# Tuning a minibinder against a bacterial zinc metalloprotease

The surface this binder covers on its target, a bacterial zinc metalloprotease, is made of loops, strands and a stretch of helix. It is rich in arginine and lysine, with a tyrosine and a tryptophan among them. The binder has 68 residues and three helices. All structures and binding outcomes here come from computation, not from experiment.

Target: MHTFKNNKFRDYSVNVICNPRLKNSYIRVDHDNTITVKTPYESKRFINTLLDKKQDWIEKKIQQNALREPLQVNLEDEVLFFGEIISINSEEATLLRKKLHKMKAATPQNIQKAYDYFYKETARNYLTKEIKKYAAIMQLEFSALRFRKMRSRWGSCSSKRIITLNSELMKLDKELICYVVIHELAHLVHMNHSKDFHNLVEQYLPNSKQIRKRLKTMII

Starting binder: MLTEDELFDVLDEIIEMLEMHEEPLNKEELKKFLRSAFFDILYDNEDANEESFEQFMKFLKDFNFPGL

Predicted structure:
């Protein structure tokens, strides 16, 4: 596997990861507008041709990144919690503050691990209570509850009635969290997103369509 | 066999890779893409084989991921 940088596409940095074992070439546009190309080919001509071919899609992703302006936190001083930026000195951030102070070194990796730990533990505490509450209201039962950091979704429900909730939900306001909880519980009754599924969600959350729309603008 | 965390990580990668396909894939095209993407993502993983690919496909079905 060979990686080289300093390529540009228009004004954007291009990071090329060349691996001859790959069967396909892939393009990703990161949130900082860095373009990453994974490809079996080292040909600069091939890579430029691929980028030109996908230029409309790349520009679309860059425009989407500009429209999705995440709340910025000063790492080690602040944390995003329930949709609000709070101080590390807040009572709610006690677990995170303690984890940050116990780090052996303030590397980006260790800081991220402290935040991941905080989100997972607070998710376990808060979301367990929330999902049990709504499961009782909806008269539904699940077989197991799991917490996981996920990049592609806020939750999932298996055919075995196992519900997985994204620990990053703790970044969202309580209305969005409530929607995800009810959404995953509704999958215990309707496995697909049919009209009956949406009717069930709306029964317990009447403004669910507007909430779902707002959730789609959130960055995981 | 892959762990559940590895299965979710592969799914995350595949969802990102699917974004560059602006037109929907039919069922056969999607299965071919999922197979090639699975092995491309796990190109250096000793546990990436036909059994783990079948495990991944069962994982997708069991968790009812929309669009897959």
């Amino acid at each position: 596997m060979h990686t080289f940088k300093n390529n540009k596409f228009r004004d954007y940095s291009v990071n090329v990861i060349c691996n001859p074992r790959l069967k396909n070439s892939y393009i990703r546009v990161d949130h900082d507008n860095t373009i990453t190309v994974k490809t079996p080919y080292e040909s600069k001509r091939f890579i430029n041709t691929l980028l030109d071919k996908k230029q409309d899609w790349i520009e679309k992703k860059i425009q989407q990144n500009a429209l999705r302006e995440p709340l910025q936190v000063n790492l080690e001083d602040e944390v995003l919690f329930f949709g609000e930026i709070i101080s590390i000195n807040s009572e709610e951030a006690t677990l995170l503050r303690k984890k940050l102070h116990k780090m052996k070194a303030a590397t980006p990796q260790n800081i991220q691990k402290a935040y991941d730990y905080f989100y997972k533990e607070t998710a376990r505490n808060y979301l367990t209570k929330e999902i049990k509450k709504y499961a009782a209201i909806m008269q539904l039962e699940f077989s197991a509850l799991r917490f996981r950091k996920m990049r592609s979704r806020w939750g999932s429900c298996s055919s075995k009635r196992i519900i997985t909730l994204n620990s990053e939900l703790m970044k969202l306001d309580k209305e969005l969290i409530c929607y995800v909880v009810i959404h995953e519980l509704a999958h215990l009754v309707h496995m697909n997103h049919s009209k009956d599924f949406h009717n069930l969600v709306e029964q317990y959350l009447p403004n669910s369509k507007q909430i779902r729309k707002r959730l789609k603008t959130m960055i995981i | 066999m892959l762990t559940e965390d590895e299965l979710f990580d592969v799914l995350d990668e595949i969802i990102e890779m699917l974004e560059m396909h602006e037109e929907p894939l039919n069922k056969e095209e999607l299965k071919k893409f999922l197979r090639s993407a699975f092995f491309d993502i796990l190109y250096d993983n000793e546990d990436a084989n036909e059994e783990s690919f079948e495990q991944f496909m069962k994982f997708l079905k069991d968790f009812n991921f929309p669009g897959l």

Each trial makes substitutions in the parent, meaning the best design so far, and is judged against it. Substitutions made together share their outcome.

## Two ends of the site

Trial 1 changes glutamate 22 to valine and aspartate 62 to serine, which presumably makes the binder far inferior to the parent at binding. The binder's Glu22 rests against target Trp57, whereas the shorter valine only grazes that ring and Lys54. Ser62 keeps the backbone hydrogen bond to target Ser159, so position 22 shows the clearer loss, although removing two negative charges near a basic surface may also matter.

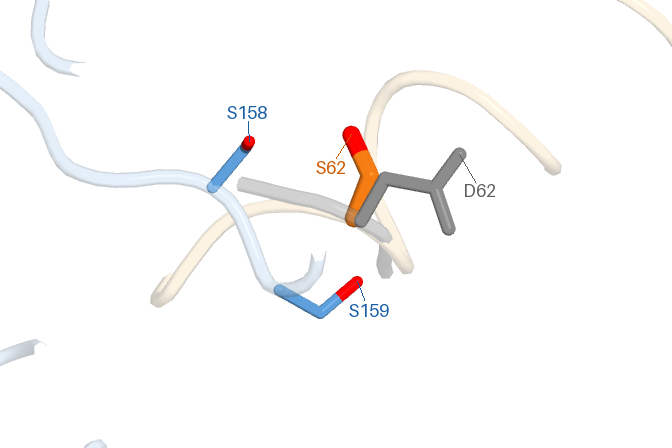
Aspartate 62 to serine, with the old side chain in gray, the new one in orange, and target Ser158 and Ser159 in blue. Each close-up shows one of several predicted models, with close polar atoms joined by dashes; the discussion ignores those that don't recur across predictions.

Trial 2 changes glutamate 4 to glycine, phenylalanine 8 to methionine and phenylalanine 63 to leucine. This form is predicted to grip the target far less tightly. In the parent, Glu4 forms a salt bridge with target Arg146, Phe8 lies against Arg148 and Met150, and Phe63 covers the strand from Ser156 to Ser158. The variant cannot be placed reliably, so its contacts are unknown, but glycine cannot keep the salt bridge and tends to loosen a helix.

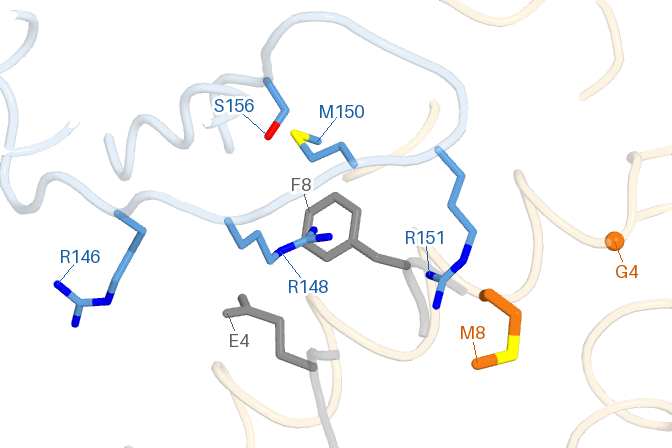
Phenylalanine 8 to methionine and glutamate 4 to glycine, near target Arg146, Arg148 and Met150.

## Around the target's Tyr26 and arginines

Trial 3 changes glutamate 16 to tyrosine, methionine 17 to histidine and aspartate 40 to glycine. The modelled association is much weaker than in the parent. There, Glu16 pairs with target Arg151 and Met17 touches Tyr26, while Asp40 hydrogen-bonds to the target's Asn24, Tyr26 and Lys23 backbone. No dependable complex emerges, plausibly because the two acidic side chains behind those polar contacts are gone.

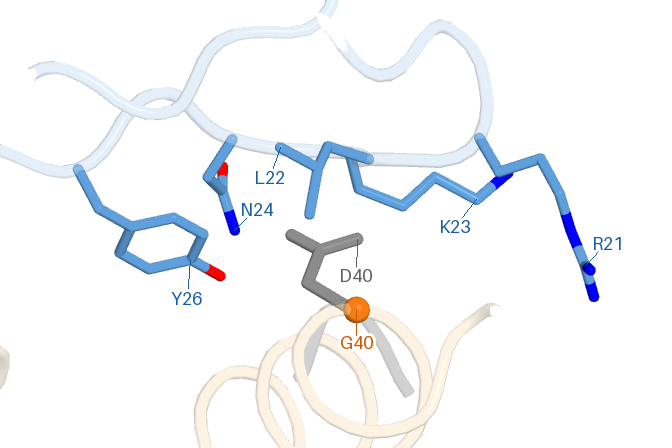
Aspartate 40 to glycine, beside target Lys23, Asn24 and Tyr26.

For trial 4, with aspartate 5 to valine, glutamate 16 to lysine and alanine 37 to valine, computed binding is far lower. The parent's Asp5 and Glu16 pair with target Arg148 and Arg151, and its Ala37 just reaches Tyr26. The variant's placement is uncertain, but neither salt bridge can survive, and lysine may repel Arg151.

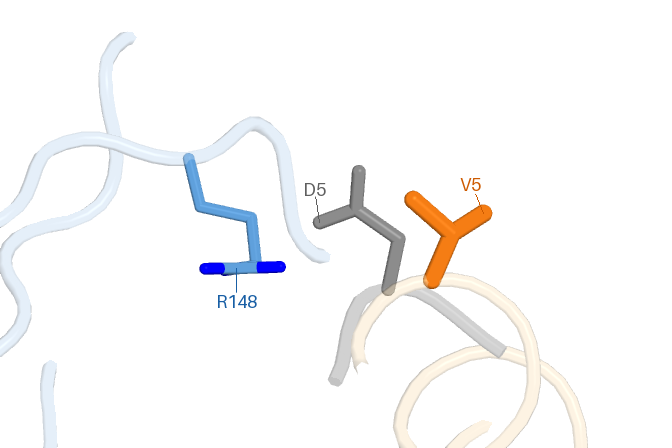
Aspartate 5 to valine near target Arg148, with the variant overlaid on the parent's pose.

Trial 5 introduces phenylalanine 33 to aspartate and phenylalanine 65 to isoleucine, which are expected to impair binding severely. The two rings only brush target Tyr26 and Arg153, respectively, and the variant has no trustworthy pose, so contacts do not explain the result. The rings may instead support the binder's own fold.

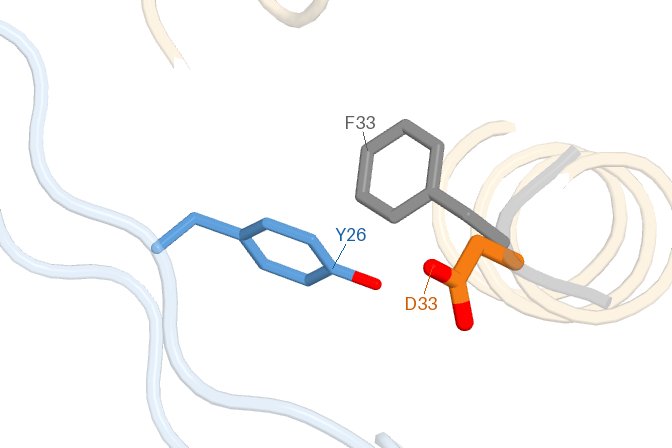
Phenylalanine 33 to aspartate near target Tyr26, with the variant overlaid on the parent's pose.

Trial 6 changes aspartate 5 to glutamate and leucine 11 to tyrosine, leaving predicted binding about on par with the parent. Glu5 keeps the salt bridge to target Arg148 and adds packing, while Tyr11 lies along and hydrogen-bonds to Arg153, which leucine hardly reaches. Losses elsewhere may cancel these gains: binder Glu13 releases target Arg151, and binder Asp40 loses its hydrogen bond to the Asn24 side chain. The starting design remains the parent.

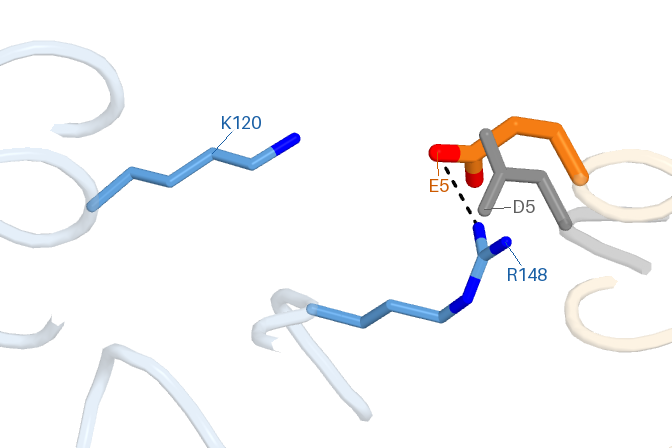
Aspartate 5 to glutamate, with target Lys120 and Arg148.

Trial 7 changes methionine 20 to leucine and alanine 37 to leucine, and this form is modelled as holding the target much less tightly. Leu20 still nestles among target Tyr26, Ile27 and Trp57, but lacks the hydrogen bond from the Met20 backbone to Lys54. Leu37 now presses on target Tyr26. Two branched side chains may crowd that ring, so added contact need not mean a better fit.

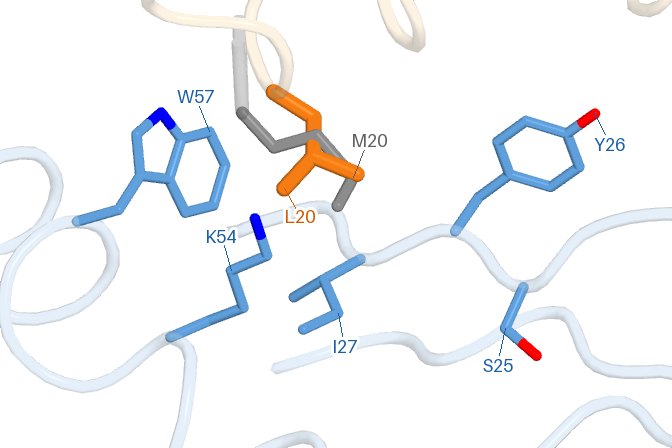
Methionine 20 to leucine, among target Tyr26, Ile27, Lys54 and Trp57.

## Along the binder's first helix

Trial 8 changes phenylalanine 8 to arginine and phenylalanine 63 to tyrosine. The predicted interaction is far weaker than the parent's. The original rings meet target Arg148 and Met150 and the Ser156 to Ser158 strand, but their replacements cannot be located with confidence. Repulsion between the binder's new arginine and the target's arginines is one possible cause.

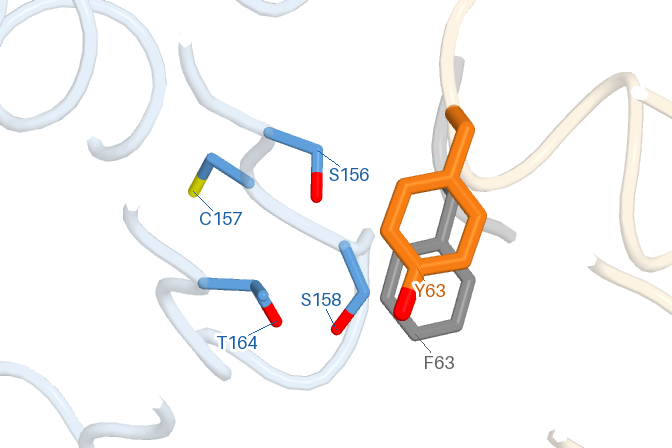
Phenylalanine 63 to tyrosine, beside target Ser156, Cys157, Ser158 and Thr164.

For trial 9, with phenylalanine 8 to glutamate and glutamate 19 to aspartate, computed binding is higher. Glu8 gives up target Met150 but stays against Arg148, and gains a salt bridge and a backbone hydrogen bond with Arg153. Asp19 retains the links to target Lys61 and Trp57 and adds another hydrogen bond to Trp57. The binder's Leu11 and Asp12 also engage Arg153, while Asp12 rearranges its hydrogen bonds with target Ser152. Better charge matching and closer polar contacts probably both help. This variant becomes the parent.

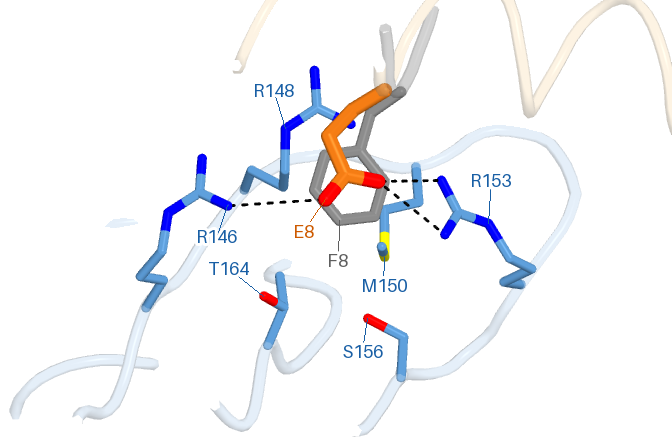
Phenylalanine 8 to glutamate, near target Arg148, Met150 and Arg153.

Trial 10 introduces glutamate 8 to aspartate, leucine 11 to glutamate and serine 36 to lysine, which are predicted to impair binding greatly. Asp8 pairs with target Arg146 and Arg148, leaving Arg153 to Glu11. Lys36 lies against target Lys23 and Asn24 without serine's hydrogen bond to Asn24, and the binder's Asp40 and Tyr43 each lose a contact nearby. The new salt bridges do not rescue the variant, perhaps because two lysines now sit together or because Leu11 helps stabilize the binder.

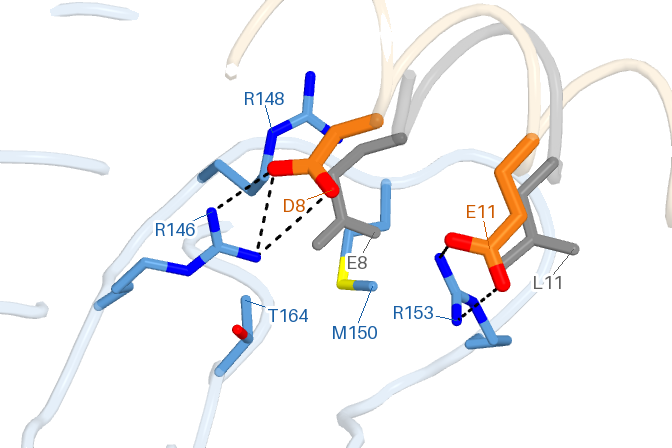
Glutamate 8 to aspartate and leucine 11 to glutamate, with target Arg146, Arg148 and Arg153.

Trial 11 changes aspartate 19 to isoleucine, histidine 21 to glutamate and alanine 37 to tyrosine. In expected binding, the result is far inferior to the parent. His21 and Ala37 make only glancing contact with target Lys54 and Tyr26, whereas Asp19 holds Trp57 and Lys61. With no reliable pose, the causes are conjecture: isoleucine cannot supply aspartate's side-chain bonds, and tyrosine may be too bulky at position 37.

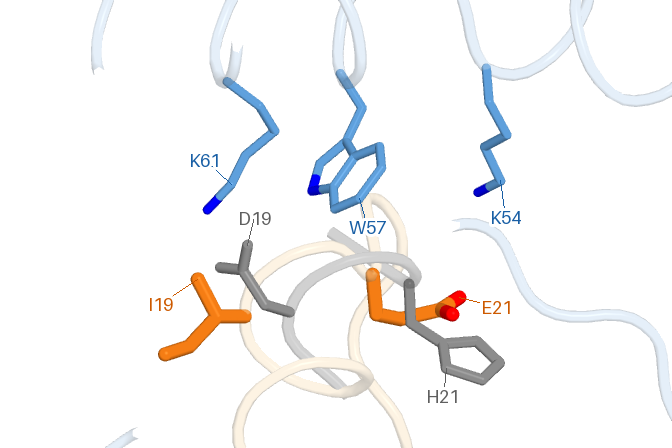
Aspartate 19 to isoleucine and histidine 21 to glutamate, overlaid on the parent's pose near target Lys54, Trp57 and Lys61.

## The target's Lys23 and Arg151 loops

Trial 12 changes threonine 3 to serine and serine 36 to asparagine, and this form is predicted to grip the target more tightly. Neither residue at position 3 makes a lasting target contact. Asn36 trades a hydrogen bond to target Asn24 for packing against Lys23, and binder Asp40 also releases the Asn24 side chain. Farther away, the binder's Met20, His21 and Glu22 gain packing, a backbone hydrogen bond and a salt bridge, respectively, with target Lys54. The benefit may therefore come from a small shift in how the binder sits. Both substitutions pass into the new parent.

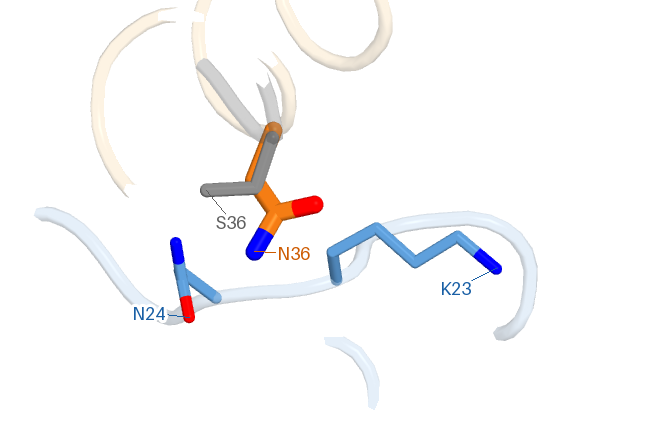
Serine 36 to asparagine, beside target Lys23 and Asn24.

Trial 13 changes isoleucine 15 to leucine, glutamate 16 to lysine and aspartate 19 to asparagine. The computed association is much weaker than in the parent, where Ile15 sits against target Ser152 and Arg153 and the two acids pair with Arg151 and Lys61. The variant finds no convincing position on the target. Reversing one charge and neutralizing the other is a likely reason.

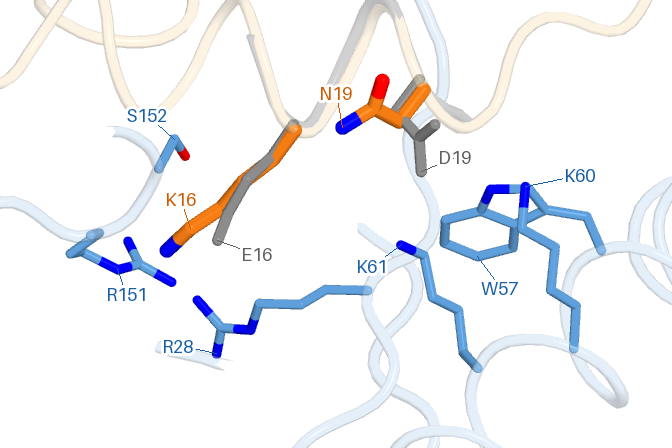
Aspartate 19 to asparagine and glutamate 16 to lysine, overlaid on the parent's pose near target Trp57, Lys61 and Arg151.

For trial 14, with asparagine 36 back to serine, tyrosine 43 to isoleucine and phenylalanine 63 to arginine, predicted binding is higher. Ser36 recovers its hydrogen bond to target Asn24 while still touching Lys23. Where Tyr43 leans on target Met1, Ile43 fits against Arg21 and Leu22 and hydrogen-bonds to Arg21 through its backbone. Binder Asp44 gains a salt bridge to that same arginine. Arg63 retains only Ser158 of the target strand that phenylalanine covers, so gains at the loop may outweigh a loss at the strand. This variant becomes the parent.

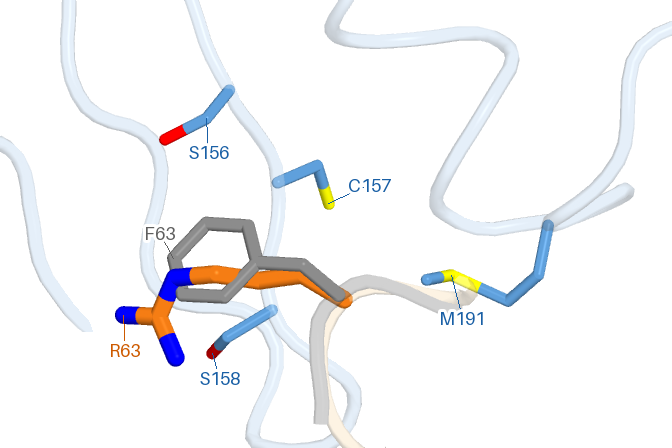
Phenylalanine 63 to arginine, with target Ser156, Cys157, Ser158 and Met191.

Trial 15 introduces glutamate 16 to aspartate and glutamate 22 to tyrosine, which are expected to impair binding. Asp16 keeps the charge but loses the salt bridge to target Arg151, apparently for lack of reach. Tyr22 makes no stable contact, whereas Glu22 pairs with target Lys54 and rests on Trp57. New contacts from binder Glu4 and Asp62 to target Arg146 and Ser159 do not make up the difference, and the parent stays.

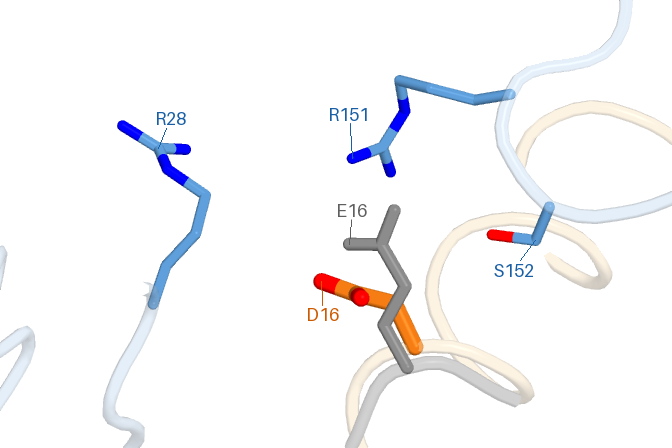
Glutamate 16 to aspartate, near target Arg28, Arg151 and Ser152.

## The whole interface

The best design comes from trial 14. It has a confidently modelled interface and is predicted to bind far better than the starting binder. It differs at Ser3, Glu8, Asp19, Ile43 and Arg63, with position 36 restored to serine.

Final binder: MLSEDELEDVLDEIIEMLDMHEEPLNKEELKKFLRSAFFDILIDNEDANEESFEQFMKFLKDRNFPGL

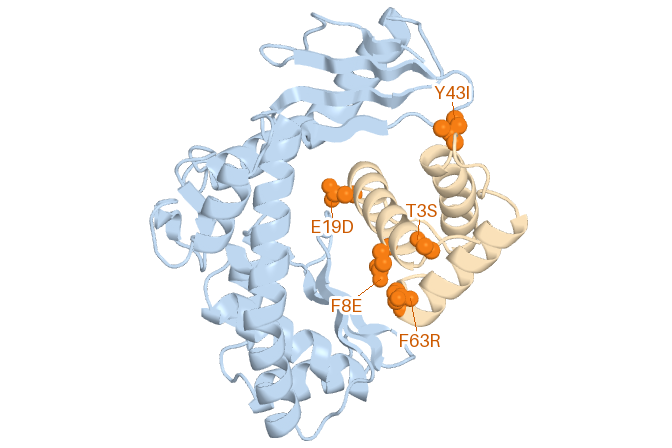
The final complex, with the target in pale blue, the binder in pale orange and side chains that differ from the start as orange spheres.

The predictions favor an acidic first helix facing the target's basic residues. Binder Glu4 meets Arg146, Asp5 and Asp9 meet Arg148, Glu8 and Asp12 meet Arg153, Glu16 meets Arg151, and Asp19 meets Lys61. Just past the helix, Glu22 meets Lys54. Length appears to matter alongside charge, with glutamate favored at 8 and 16 and aspartate at 19.

They also favor nonpolar side chains on the binder at 11 and 15 against target Arg153, methionines at 17 and 20 around Tyr26, and isoleucine at 43 against Arg21 and Leu22. The binder's Ser36, Asp40 and Asp44 add polar contacts to that target loop, while position 63 need not be aromatic.

The predictions disfavor removing the acids at 16, 19, 22 and 40, placing positive charge at 8, 16 or 36, enlarging Ala37, and replacing Phe33 and Phe65 together. Because every trial combines substitutions, each of these single-position preferences remains an inference.